Substitutions in an antibody Fv against a Synechococcus TNase-like protein

The starting design was an antibody Fv that sat across helices and loops of a TNase-like domain-containing protein from an unclassified Synechococcus. Every structure and outcome described here was computed, and none was verified by measurement.

Target sequence: MLIAALASVLIASCYDGDTCTTSAGEKIRLACINTPEMRGKRADPVPAKAARDYLWSLVVGRQVSLRRITRDRYSRTVGELFLNGSNVQQQMVASGHAAIYWKYAHQCPWTR

Starting design: VH: QVQLQESGPGLVKPSETLSLTCTVSGFSITENSLHWVRQAPGKGLEWLGVIYQGRRTEYNTPFTSRLTISVDTSKNQFSLKLSSVTAADTAVYYCARGRFSYLDHWGQGTLVTVSS VL: EIVLTQSPDFQSVTPKEKVTITCRASQSVLIDLHWYQQKPDQSPKLLIKHASALESGIPSRFSGSGSGTDFTLTINSLEAEDAATYYCQQSFNLPRTFGQGTKLEIK

The predicted pose of the binder on its target:
Amino acid sequence: MLIAALASVLIASCYDGDTCTTSAGEKIRLACINTPEMRGKRADPVPAKAARDYLWSLVVGRQVSLRRITRDRYSRTVGELFLNGSNVQQQMVASGHAAIYWKYAHQCPWTR
Amino acid sequence: QVQLQESGPGLVKPSETLSLTCTVSGFSITENSLHWVRQAPGKGLEWLGVIYQGRRTEYNTPFTSRLTISVDTSKNQFSLKLSSVTAADTAVYYCARGRFSYLDHWGQGTLVTVSS
Amino acid sequence: EIVLTQSPDFQSVTPKEKVTITCRASQSVLIDLHWYQQKPDQSPKLLIKHASALESGIPSRFSGSGSGTDFTLTINSLEAEDAATYYCQQSFNLPRTFGQGTKLEIK
């Protein structure tokens, strides 16, 4: 257990397929992935809702391990979530709900 | 416009390796998931595996020991190798593009027969 | 592995009738259920994505509904060209799985 996934947090809700809020109010932006946009000029609401609901089913109401990487300009924690030893970001890609965000893929070893 | 086309030998001997190539155009391998699906004559569709964005592969459980999916981005191609084939591997093989969980574009399919 | 069971396996239908095909999942797949049409000697074609969203270029007589474990594909006024085999497919979990297919023939 050499990974920095020692922080345990309870996920209270997810806004979309790559953003959740913990019970303590911390906003988590899932690292290294993108999902379809819920709102805005480039919104694609059907796949965006599908991605949110999938992530919700995985993590909401559960203790997950969080690897904090950095904070973004919106004061969200950029990090990876792990559930039962499984990388949640990787699972989002495997399901087809997310794509690897190549600009930041270096932050996540599994994207190699 | 998005296109996928399978190519490879139509006949493969038992115990040998089935090898197919899918040539793609109209989209980037590094921004999409690419799948192999097969259909035995008169039967339903069977998902074989996927390569996500040219990097990560996932295989259907019965095939984990003998299936390899790989990519050559410089040629806009991805490939399937299925080792140790038997008559049960006789099928039409399709490549398909995955987007948002569904397979929105499919190749025309190529029949591979495993026979002595 | 998530098993998808379609009903019926086969149906002989009259043009202009309403046709309903069901797909039952062995566990919830939320709305990660998609429908394909395969005409004889052709590749599958995507009809419905995410349970109910019609793919571009698909006639409006096709519709999908459902969530969780029970899904329905409906053809509201069957045309002769709709004779085909129809498959549901889930993308909720790996491995991806297809239903066994429903073959529609014209009487």

Numbering runs sequentially along each chain, not by an antibody scheme. H: and L: mark the binder's heavy and light chains, and residues without a prefix are the target's.

In CDR-H2, H:Y52 lay against V93 and A94, H:R56 hydrogen-bonded to Q90, and H:Q53 and H:R55 met W102, as did the backbone of H:T30 in CDR-H1. CDR-H3 set H:F100 against P36 and P47, and H:S101 along the backbone of S95 and G96. The light chain covered a helical face from V46 to Y54, with L:D32 reaching H97 and L:R96 reaching A94 and S95. This design was the initial reference, the best so far, on which substitutions were made and judged.

Design 1 carried L:I31->V in CDR-L1, where the isoleucine rested on A50. Its affinity was estimated to be close to that of the reference. Valine still reached A50, so the extra methyl group seemed dispensable. The reference kept isoleucine.

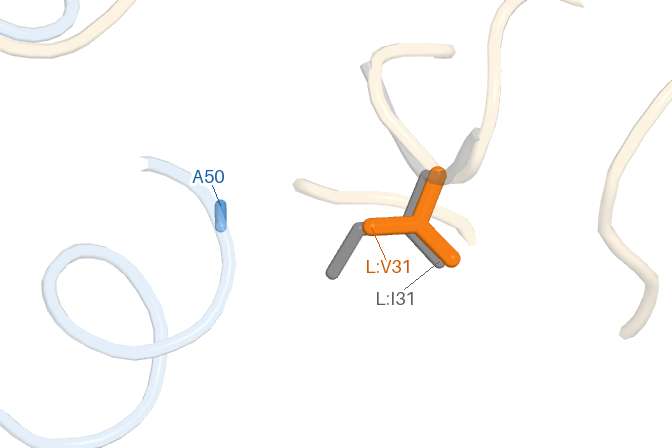
L:I31->V beside A50, with the old side chain in gray, the new one in orange and the target in blue. In every panel, a dashed line is a polar contact in that particular model; some don't hold up in repeat predictions, and the text doesn't count them.

Design 2 combined H:R55->G with L:L94->H in CDR-L3. The arginine had lain against W102 and hydrogen-bonded to the T111 backbone, while the leucine only grazed A94. Predicted affinity fell sharply, and both substitutions were dropped. The variant could not be placed reliably on the target. Losing the arginine's contacts or loosening its loop could have contributed, but so could the histidine.

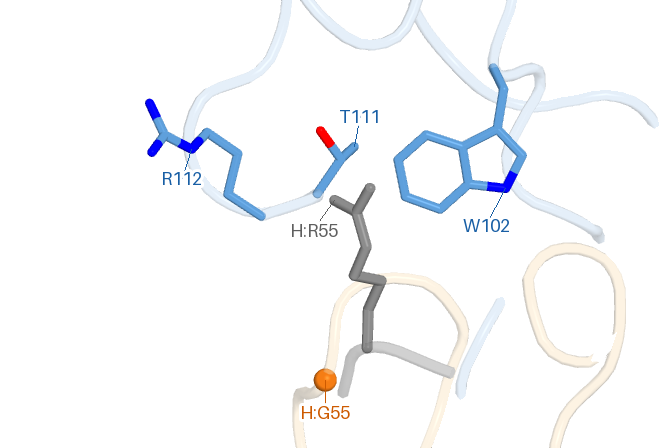
H:R55->G with W102, T111 and R112.

Design 3 made H:Y52->I. The tyrosine had covered V93 and A94 and hydrogen-bonded to the A94 backbone. There was reason to expect stronger binding, and this design became the reference. Isoleucine kept the V93 contact, although both the bond to A94 and the backbone bond between H:S101 and G96 disappeared. A compact nonpolar side chain may have suited this small hydrophobic patch, but the contacts alone did not explain the gain.

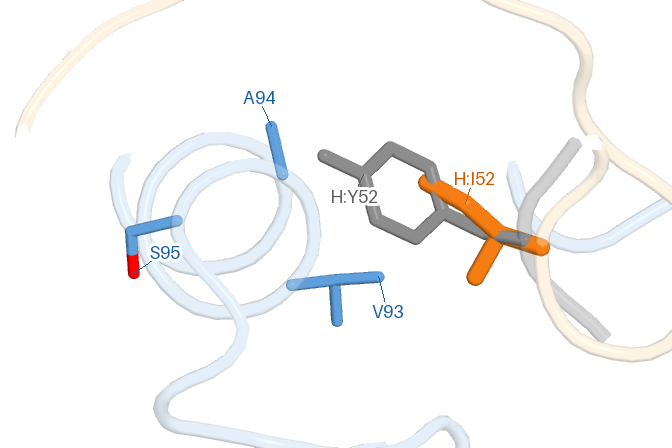
H:Y52->I with V93, A94 and S95.

Design 4 paired H:R55->G with L:L30->I in CDR-L1. In the new reference, the arginine touched W102 and the leucine touched Y54. The pair was predicted to be unfavorable and was not kept. Glycine made no lasting contact, and isoleucine lay against D53. H:E31 picked up W102 and H:I52 picked up A94, but H:Q53 lost W102 and H:R56 lost its bond to Q90. This suggested that glycine had unsettled CDR-H2, though its effect was not isolated.

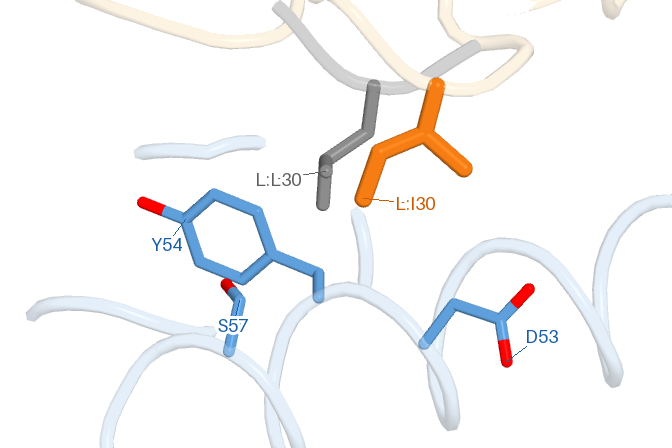
L:L30->I with D53, Y54 and S57.

Design 5 examined H:I52->W, replacing the isoleucine that sat on V93. Modelled binding was greatly diminished, so isoleucine stayed. Tryptophan touched A94 instead of V93, and H:F100 gained contact with P47. The fused rings were probably too bulky to settle against this helix as isoleucine or the single ring of tyrosine had.

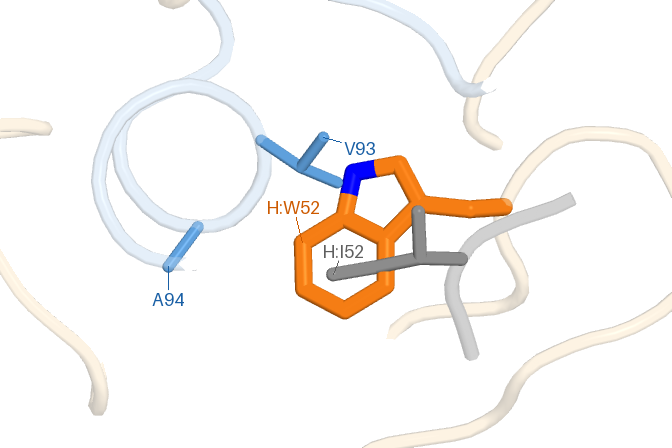
H:I52->W with V93 and A94.

Design 6 carried H:R55->L, at the arginine bordering W102. Its estimated affinity was about that of the reference, which stood. Leucine touched both W102 and T111, while H:Q53 lost its W102 contact. Leucine's hydrocarbon apparently stood in for arginine's long stem, suggesting that positive charge was not essential here.

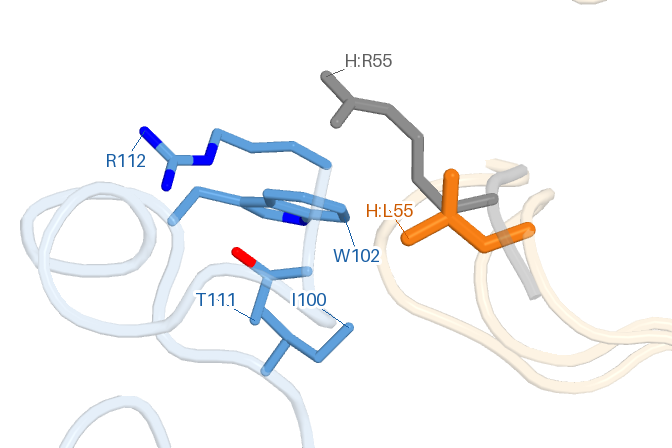
H:R55->L with I100, W102, T111 and R112.

Design 7 joined H:Q53->V to L:F92->I in CDR-L3. The glutamine had fitted against A99, I100 and W102 and hydrogen-bonded to the I100 backbone, and the phenylalanine had leaned on Y54. Computed affinity dropped far below the reference, and neither change was retained. No dependable binding arrangement emerged. Valine's side chain cannot make glutamine's hydrogen bond, a plausible cost, though the ring beside Y54 was removed at the same time.

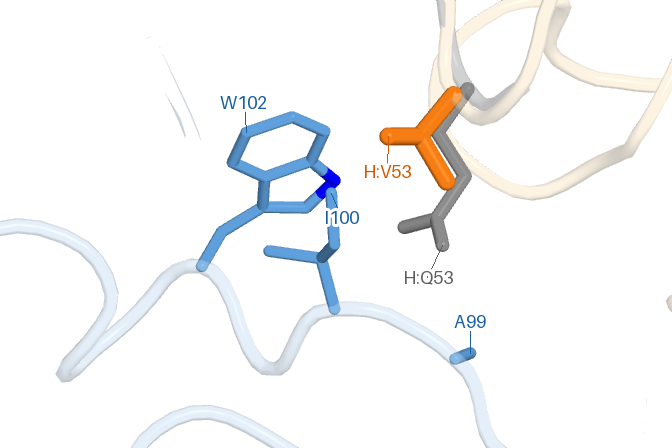
H:Q53->V, laid onto the earlier design's pose, with A99, I100 and W102.

Design 8 made L:F92->H, changing only the ring that met Y54. Binding was expected to be neither stronger nor weaker, and phenylalanine remained. Histidine also lay against Y54, so a smaller, more polar ring appeared adequate for this contact.

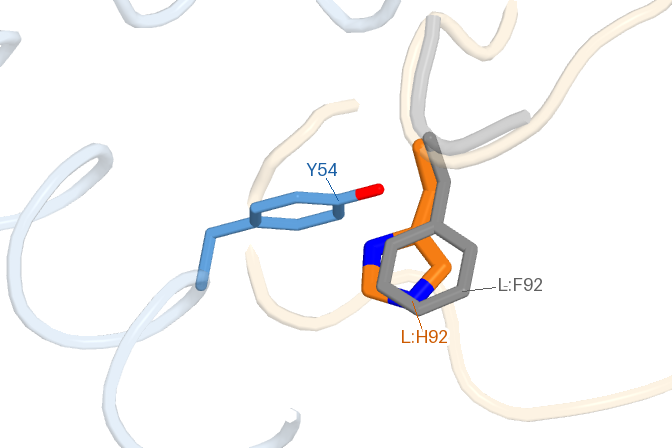
L:F92->H with Y54.

Design 9 introduced H:Q53->I alone, at the glutamine that held A99, I100 and W102. The prediction was strongly unfavorable, and the reference was unchanged. The variant had no well-defined position on the target. This time the loss traced to a single site, where the target's loop probably needed a slender side chain with an amide to pair with its backbone. Branched, nonpolar isoleucine offered neither feature.

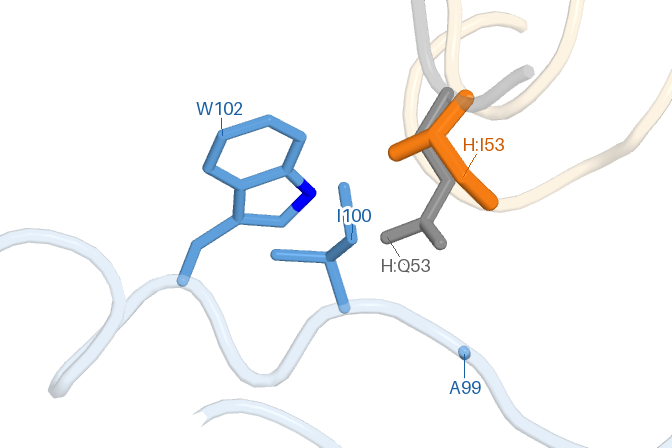
H:Q53->I with A99, I100 and W102.

Design 10 examined H:Q53->H together with L:D32->Y in CDR-L1. The glutamine had hydrogen-bonded to the I100 backbone and the aspartate to H97. Predicted binding was severely diminished, and the pair was discarded. The complex was too uncertain for contacts to be read. Histidine may have lacked glutamine's bonding geometry, and tyrosine put a large neutral ring in place of a small acid, but their shares could not be separated.

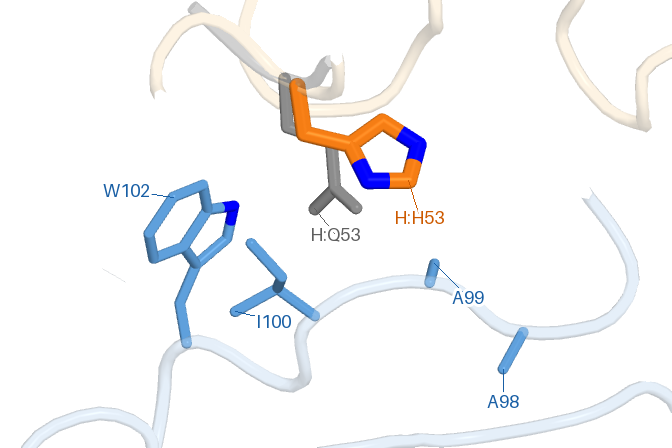
H:Q53->H, laid onto the earlier design's pose, with A98, A99, I100 and W102.

Design 11 carried L:D32->A, removing the carboxylate that bonded to H97. Its affinity was estimated to be far lower than that of the reference, and it was set aside. The Fv could not be positioned with confidence. Since alanine was unlikely to crowd anything, the missing polar interaction was the likelier cause.

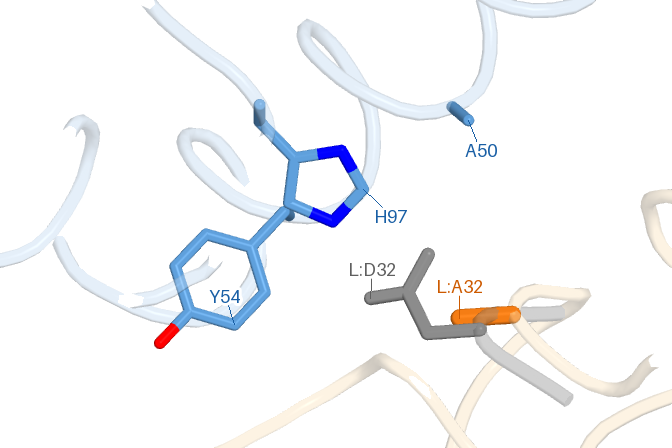
L:D32->A with A50, Y54 and H97.

Design 12 made L:D32->S at the same partner of H97. Modelled affinity decreased steeply, so aspartate stayed. Serine nevertheless formed a hydrogen bond to H97. A bond alone therefore seemed insufficient, and aspartate's negative charge probably mattered next to the imidazole.

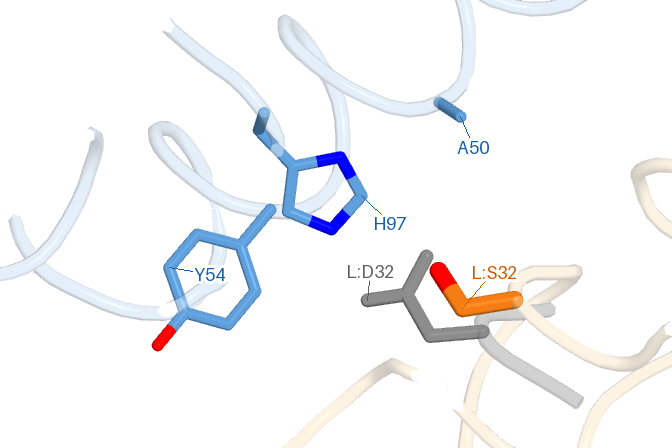
L:D32->S with A50, Y54 and H97.

Design 13 tested L:D32->T, again replacing the aspartate bonded to H97. There was reason to expect weaker binding, though the loss was smaller than with alanine or serine, and the reference held. Threonine rested against H97 without a hydrogen bond. Its methyl group may have supplied some packing that partly offset the missing carboxylate.

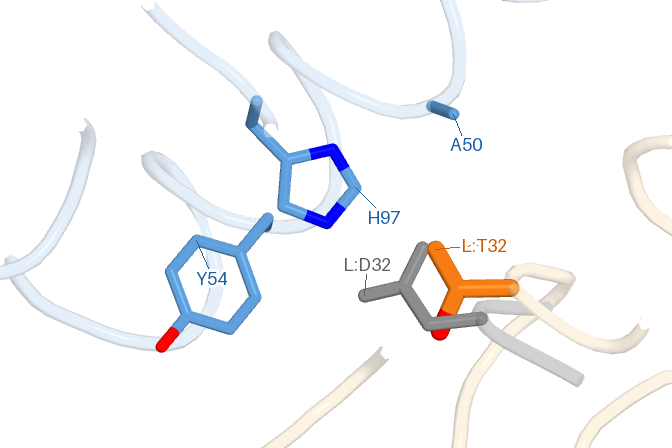
L:D32->T with A50, Y54 and H97.

Design 14 introduced H:G98->E in CDR-H3, where glycine had no consistent contact with the target. The substitution was predicted to be favorable, and this design, which also carried H:I52, became the reference. Glutamate only brushed S95 and G96. Elsewhere, H:F100 regained P47, H:S101 recovered its backbone bond with G96, and L:L30 reached S57. The benefit was probably indirect, with a less flexible residue holding CDR-H3 in a shape that fitted the target.

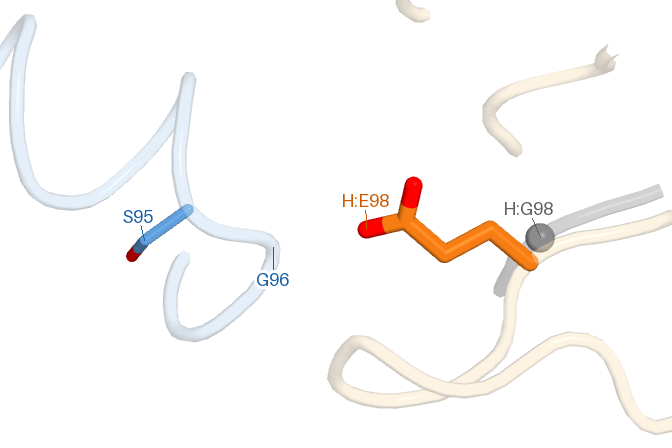
H:G98->E with S95 and G96.

Design 15 examined H:R56->W, at the arginine that hydrogen-bonded to Q90. Computed binding was essentially unaffected, and arginine was retained. Tryptophan lay against V93, and H:R55 gained contact with R112. The new packing may have roughly repaid the lost hydrogen bond.

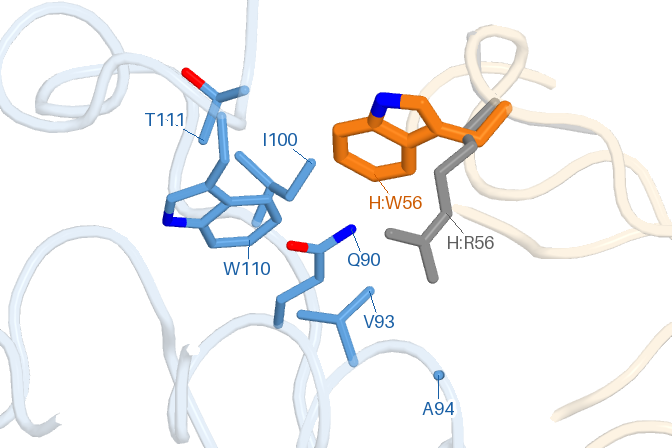
H:R56->W with Q90, V93, A94, I100, W110 and T111.

Design 16 combined H:I52->F with H:F100->W. In the reference, the isoleucine only skimmed V93 and A94, and the phenylalanine sat on P36 and P47. The variant's affinity was estimated to be higher, and it became the reference. H:F52 settled against both V93 and A94. H:W100 kept the prolines and extended over T35, H97, A98 and A99, while a hydrogen bond from the L:F92 backbone to Y54 was lost. The indole plausibly filled more of the space between the target's loops while the phenyl ring covered the helix, but neither substitution was tested alone.

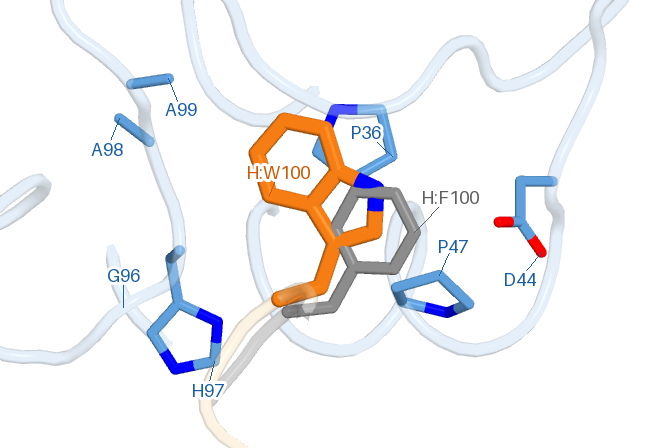
H:F100->W with P36, D44, P47, G96, H97, A98 and A99.

Design 16 ranked highest in the series and was predicted to bind far better than the start, with a confidently modelled interface. Its net substitutions were H:Y52->F, H:G98->E and H:F100->W, and the light chain was unchanged.

Final design: VH: QVQLQESGPGLVKPSETLSLTCTVSGFSITENSLHWVRQAPGKGLEWLGVIFQGRRTEYNTPFTSRLTISVDTSKNQFSLKLSSVTAADTAVYYCARERWSYLDHWGQGTLVTVSS VL: EIVLTQSPDFQSVTPKEKVTITCRASQSVLIDLHWYQQKPDQSPKLLIKHASALESGIPSRFSGSGSGTDFTLTINSLEAEDAATYYCQQSFNLPRTFGQGTKLEIK

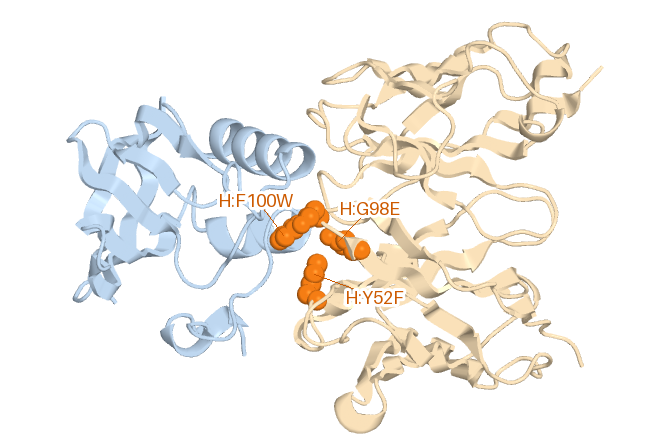
The whole final complex, with the target in pale blue, the binder in pale orange and the side chains that differ from the start as orange spheres.

Taken together, the predictions favored a binder that combined specific polar contacts with well-sized hydrophobic ones. The polar anchors were glutamine at H:53, bonded to the I100 backbone beside W102, and aspartate at L:32, facing H97. Every design that replaced either was predicted to bind more weakly, even one that preserved the hydrogen bond. For packing, the favored combination was tryptophan at H:100, spanning P36, P47 and the loop from H97 to A99, with phenylalanine at H:52 on V93 and A94. Isoleucine also outranked tyrosine at H:52. Glutamate was preferred to glycine at H:98, probably for its effect on the loop, and in the final complex the neighboring H:R99 formed a salt bridge with D44 while H:S101 paired with the G96 backbone.

The predictions left more freedom elsewhere, accepting isoleucine or valine at L:31, phenylalanine or histidine at L:92, arginine or leucine at H:55, and arginine or tryptophan at H:56. They argued against tryptophan at H:52, branched nonpolar residues at H:53 and neutral replacements at L:32. Glycine at H:55 also looked best avoided, although it was only seen alongside other substitutions.